The target is a bacterial nuclease.

Target sequence: MAMTPEGKVKKKIVEQLKALGCYYFFPATGGYGKSGVPDIVGCYNGKFFGIECKAGKNTPTALQEKNLREISEAYGIACVVNEDNMNDIKQILGG

Starting binder sequence: MSPIYRAIKAFAKILVRNFKNNPKKRKAAKKLIKMIKEFSKKGISDEEMIKFAIKYFEKIFKLA

Backbone model:
């Protein structure tokens, strides 16, 4: 099966998370993005993170933004990652 | 409460909201919030909290 553009972004993120050796998982929603839960969540260097994966010009939904903001306001790391920043995961996670 | 406890609690609260139509997952998320508060009072280390929380989140998402 050909990988979607967003799937390619997600793969690049995961490669870097594995290299960092941090805890992470994929909050599965059964193929629906209606929950707004970040695509990847985990912990690195004592900080909880949530990553929303996007491709091209796509942006977070209002619910995705709300959830990311709540994580950030609680001193977690909340970010949107696309092709422009997908190679910078260590820096994004405060590395 | 340390930053890691606050962030984990915030995510658990997000799950409570997002699972309003899944009573099993919602109940589990509410239980996690109570356990986080209790662990914070007991001074459980950030590392132990992280290990526990990650495993617990994975279980929540696997509930039917």
């Amino acid at each position: 099966m050909a990988m979607t553009p967003e799937g390619k972004v997600k793969k690049k993120i995961v490669e870097q998370l594995k290299a960092l050796g941090c805890y992470y998982f994929f909050p599965a929603t059964g193929g629906y993005g209606k929950s707004g839960v970040p695509d990847i969540v985990g912990c690195y260097n004592g900080k909880f993170f949530g990553i929303e994966c996007k491709a091209g010009k796509n942006t977070p939904t209002a619910l995705q933004e709300k959830n990311l903001r709540e994580i950030s306001e609680a001193y977690g790391i909340a970010c949107v990652v696309n092709e422009d920043n997908m190679n910078d995961i260590k820096q994004i996670l405060g590395g | 409460m340390s930053p890691i406890y606050r962030a984990i609690k915030a995510f658990a609260k997000i799950l409570v909201r997002n699972f309003k139509n899944n009573p099993k997952k919602r109940k589990a998320a509410k239980k996690l919030i109570k356990m986080i508060k209790e662990f914070s009072k007991k001074g459980i280390s950030d590392e132990e909290m992280i290990k526990f929380a990650i495993k617990y989140f994975e279980k929540i998402f696997k509930l039917a």

All structures and binding outcomes described here are computed predictions, not measurements.

The first step combines F11Y, R17G and F61G. Predicted outcome: a large loss of affinity, with no reliable pose. In the starting baseline, binder Phe11 rests on target Val37, Val41 and Phe48, while Arg17 hydrogen-bonds to target Asn67 and pairs with Glu70. Binder Phe61 covers target Phe25 and Pro27. The glycines delete two contacting side chains and tyrosine brings a hydroxyl to a nonpolar patch, so any of them could be responsible.

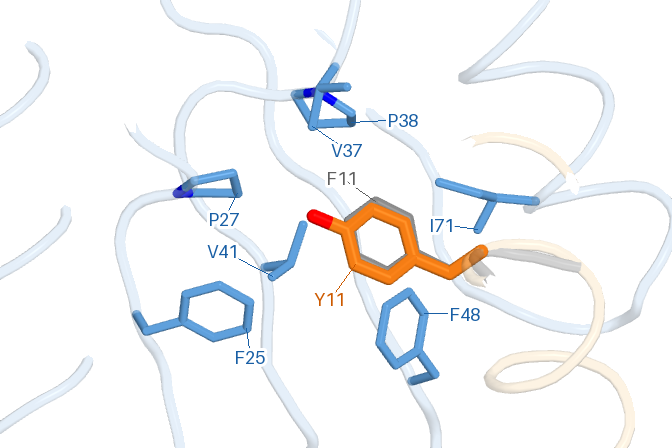
F11Y overlaid on the baseline pose near target Val37, Val41 and Phe48, with the old side chain gray, the new one orange and target residues blue. Each close-up shows one of several predicted models, with close polar atoms joined by dashes; the discussion ignores those that don't recur across predictions.

Against the target, A7L, I50L and F61M make for a much worse predicted binder, which the model cannot place confidently. Binder Ala7 lies against target Phe48 and shares a backbone hydrogen bond with Ala74, a close approach that may leave no room for leucine. The other mutations reshape contacts with target Cys43, Phe25 and Pro27.

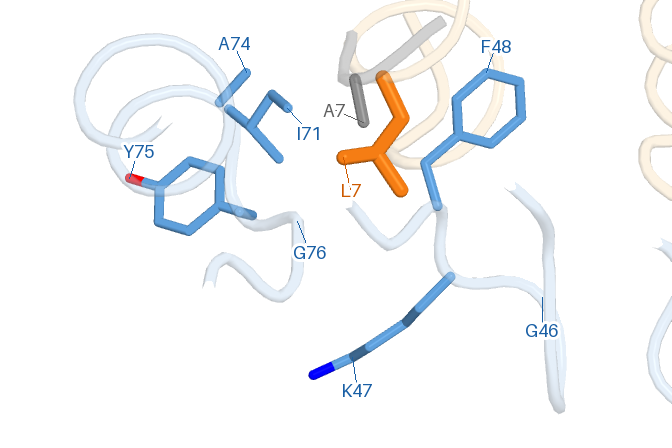
A7L beside target Phe48, Ala74 and Tyr75.

The binder is next altered by I8L, A10G and E47D. Its predicted grip is loosened. Binder Leu8 settles onto target Phe48, but Gly10 and Asp47 only graze the target. Amid other shifts, binder Ile4 leaves target Phe48 and Ile14 leaves Ile71. Glycine may also destabilize the first helix.

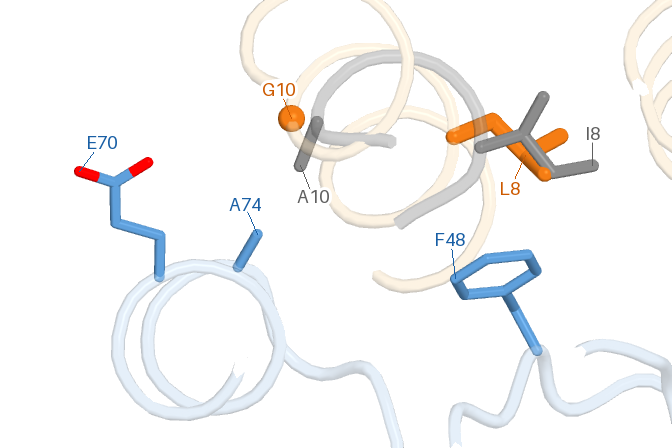
I8L and A10G with target Phe48, Glu70 and Ala74.

I50E is tried alone. Predicted outcome: a large loss of affinity and no dependable pose. Ile50, in the binder's third helix, packs against target Cys43. Burying a carboxylate there would cost hydration with little in return, which suggests that the site needs a nonpolar side chain.

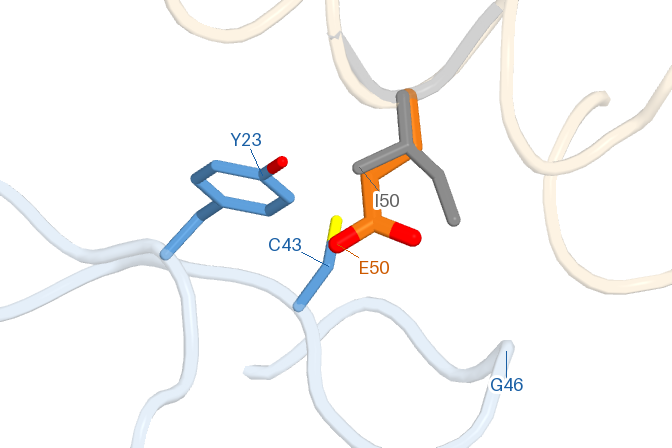
I50E overlaid on the baseline pose near target Tyr23, Cys43 and Gly46.

Together, I4Q, E47Y and F61W make for an essentially unchanged binder in the prediction. Binder Trp61 keeps target Phe25 and Pro27, adds Ala28 and Val37, and hydrogen-bonds to the Ala28 backbone. Binder Gln4 exchanges target Phe48 for Gly46, which Tyr47 merely brushes. Gains and losses may cancel, and the baseline stays.

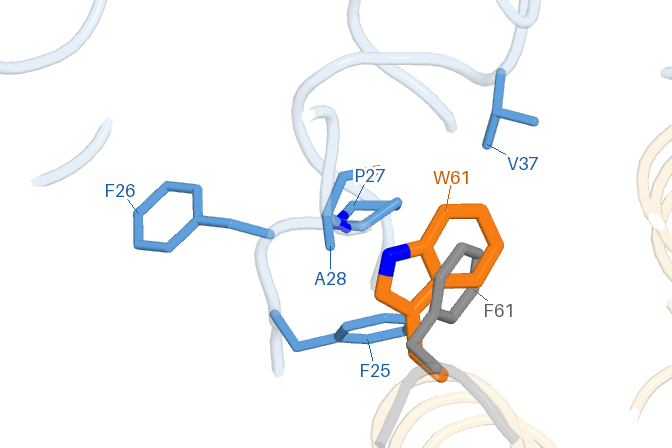
F61W against target Phe25, Pro27, Ala28 and Val37.

With I14T and F61L, the modelled grip is greatly loosened and the pose becomes uncertain. Binder Ile14 normally meets Asn67 and Ile71 on a target helix. Threonine offers less nonpolar surface there, while leucine removes the ring facing target Phe25 and Pro27. Their effects cannot be separated.

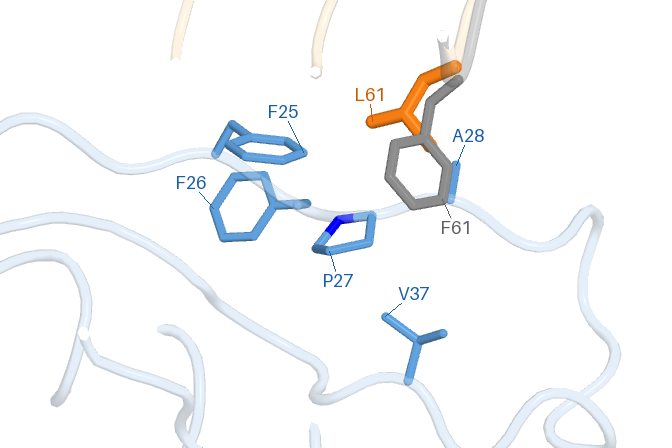
F61L overlaid on the baseline pose near target Phe25 and Pro27.

The next step brings R6W, A7L and F57I. Predicted outcome: a steep fall in affinity, without a credible pose. Binder Arg6 lies along target Ala74 and Tyr75, and Phe57 meets target Phe25. Crowding at positions 6 and 7 is plausible, as is the loss of aromatic packing at 57.

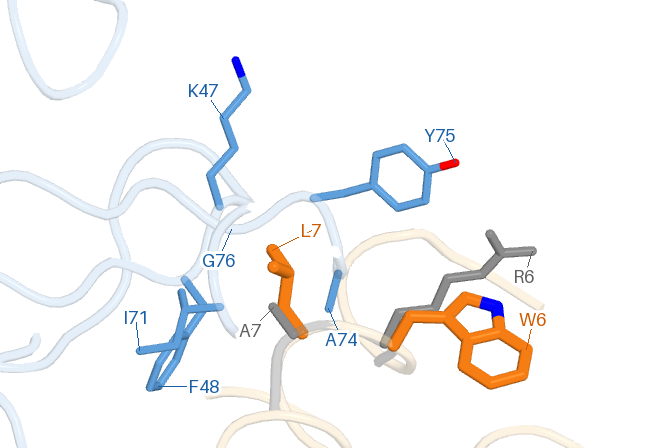
A7L and R6W overlaid on the baseline pose near target Phe48, Ala74 and Tyr75.

F57Q alone makes for a far worse predicted binder, with no well-defined placement. A polar amide replaces the ring that meets target Phe25. This isolated mutation implies that the nonpolar bulk of binder Phe57 matters, whether for that contact or for supporting the binder's fold.

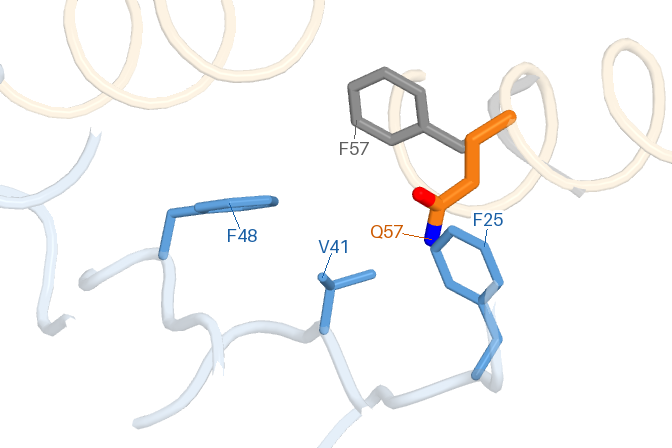
F57Q overlaid on the baseline pose near target Phe25, Val41 and Phe48.

The binder is altered by A7I and E47R. Its expected grip is sharply loosened, and no pose is convincing. Binder Glu47 has no lasting target contact, so suspicion falls on branched Ile7 crowding target Phe48 and Ala74, although the charge reversal could contribute.

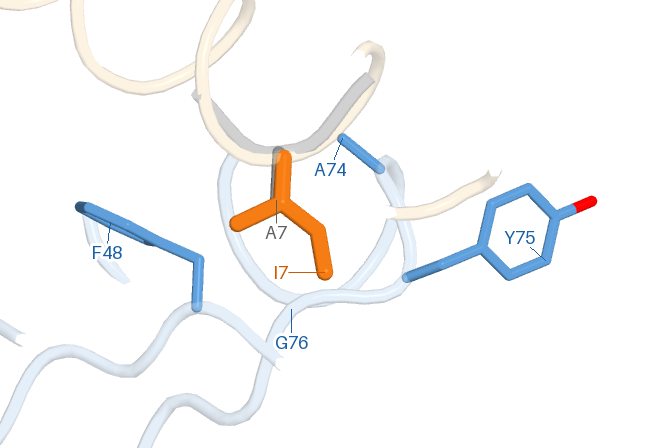
A7I overlaid on the baseline pose near target Phe48, Ala74 and Tyr75.

P3M, R6D and E47D follow. Predicted outcome: a large loss of affinity, with the pose unresolved. Binder Pro3 and Arg6 both lean on target Tyr75. Aspartate lacks arginine's long aliphatic stem and places a charge near that ring, a possible penalty that cannot be distinguished from the other mutations.

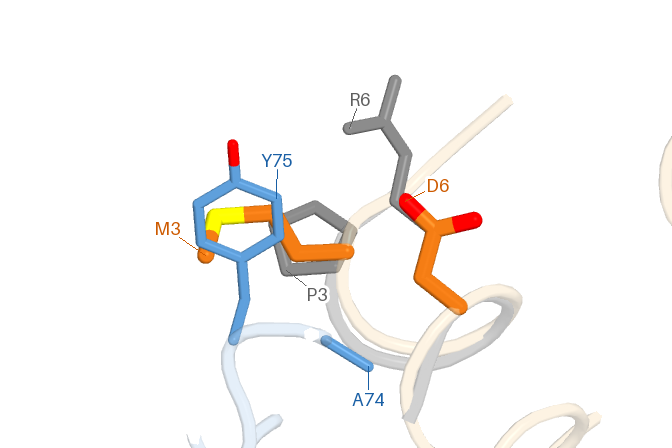
P3M and R6D overlaid on the baseline pose near target Ala74 and Tyr75.

Against the target, I14Y and F57M make for a much poorer predicted binder that lacks a reliable pose. Tyrosine may be too large for the space beside target Asn67 and Ile71, while flexible methionine may replace the ring against Phe25 poorly.

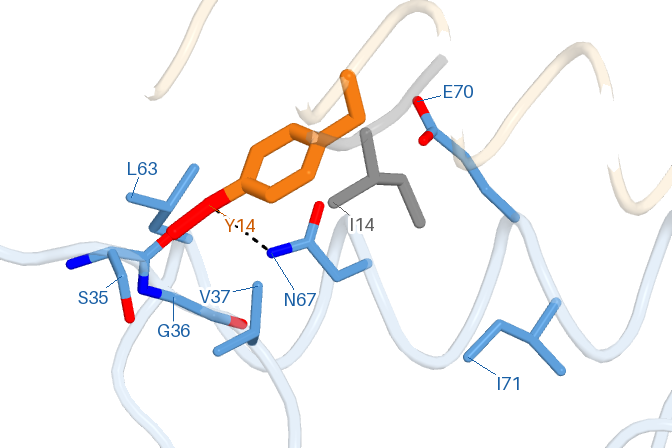
I14Y near target Val37, Asn67 and Ile71.

The binder is altered by N18E alone. Its predicted grip is tightened, and this design becomes the baseline. Binder Asn18 packs against Ser35 and Val37 in a target loop. Glu18 keeps both contacts and adds a hydrogen bond to Ser35, probably helped by its longer reach and accepting carboxylate. Binder Ile50 also gains target Gly46.

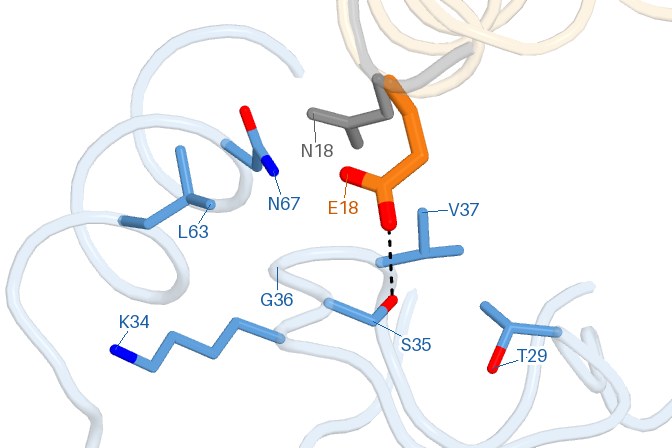
N18E beside target Ser35, Gly36 and Val37.

I4L and A7S come next. Predicted outcome: a gain of affinity, and both are carried forward. Binder Leu4 retains target Lys47 and Phe48. Ser7 preserves the Phe48 contact and the backbone bond to Ala74, and now packs on Ala74 too, apparently small enough to fit. Binder Ile8 also reaches target Phe48, and Glu18 reaches Thr29. Neither mutation can be credited alone.

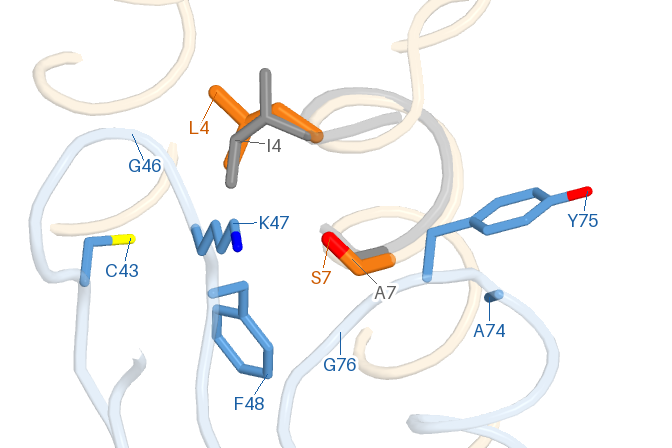
A7S and I4L with target Lys47, Phe48 and Ala74.

L15M and F61L make for a worse predicted binder than this baseline. Binder Met15 reaches target Pro27, but Leu61 loses the Ala28 contact that Phe61 now makes. Binder Phe11 shifts from target Val37 toward Pro27, and the Thr29 and Gly46 contacts disappear. Leucine seems to cover this loop less fully, though Met15 may also drive the rearrangement.

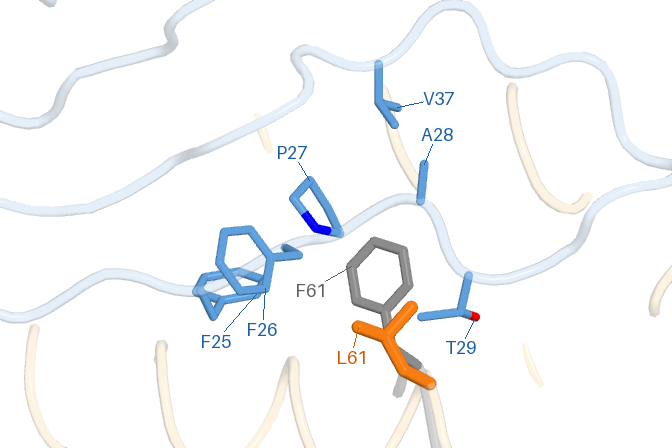
F61L against target Phe25, Pro27 and Ala28.

The binder is altered by L4V, E18N and E58A. Its modelled grip is greatly loosened, leaving no trustworthy pose. In the baseline, binder Glu18 hydrogen-bonds to target Ser35 and the Gly36 backbone, and Glu58 to target Tyr23. Asparagine undoes an earlier gain, alanine cannot make the Tyr23 bond, and valine shortens the side chain facing target Lys47 and Phe48.

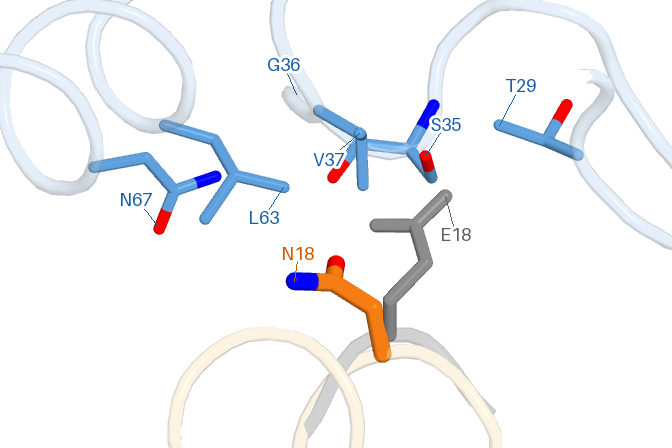
E18N near target Thr29, Ser35, Gly36 and Val37.

Another step combines L4A, R6L and E58D. Predicted outcome: a gain of affinity, giving a new baseline. Binder Leu6 covers target Ala74 and Tyr75 without arginine's charge, and Asp58 keeps the hydrogen bond to target Tyr23. Ala4 withdraws from target Lys47 and Phe48, while binder Ile50 gains both and Ile54 gains Phe48. Binder Ile8 and Glu18 lose their recently added contacts. The third helix may be seating more closely, but no single cause is isolated.

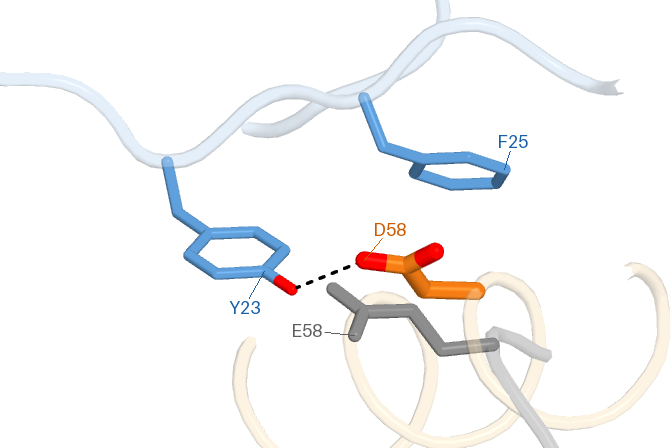
E58D beside target Tyr23 and Phe25.

Against the target, F11H and I14K make for a far worse predicted binder, with no assured pose. Histidine brings polarity to target Val37, Val41 and Phe48, and lysine brings charge beside Ile71. Both probably disrupt nonpolar packing.

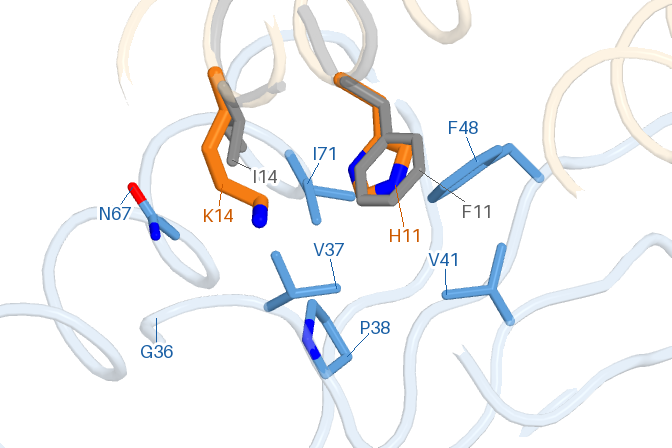
F11H and I14K overlaid on the baseline pose near target Val37, Val41, Phe48 and Ile71.

The best design overall carries I4A, R6L, A7S, N18E and E58D. It has a confidently modelled interface and is predicted to bind far better than the start.

Final binder sequence: MSPAYLSIKAFAKILVREFKNNPKKRKAAKKLIKMIKEFSKKGISDEEMIKFAIKYFDKIFKLA

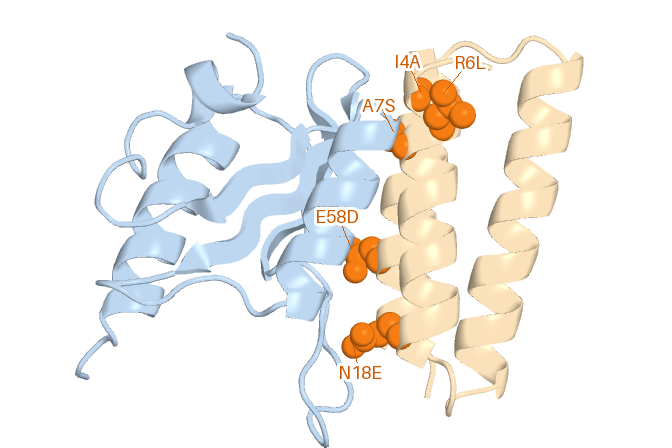
The whole final complex, with the target pale blue, the binder pale orange and side chains that differ from the start as orange spheres.

For this target, the predictions favor a nonpolar core supplied by two binder helices. On the third helix, Ile50 and Ile54 cover the region around target Cys43 and Phe48, Phe57 meets Phe25 and Phe48, and an aromatic residue at 61 spans Phe25, Pro27 and Ala28. On the first, Phe11 faces target Val37, Val41 and Phe48, and Ile14 faces Asn67 and Ile71. Position 7 appears to need a small residue, leucine suits position 6, and position 4 can be small.

Around this core, the favored polar contacts are binder Glu18 with target Ser35, an acidic residue at 58 with Tyr23, and Arg17 with Asn67 and Glu70. The clearest mutations to avoid are glutamate at 50 and glutamine at 57. Bulk at 7, replacements at 11 or 14, and nonaromatic residues at 61 are also disfavored in the predictions, though only ever tested alongside other mutations.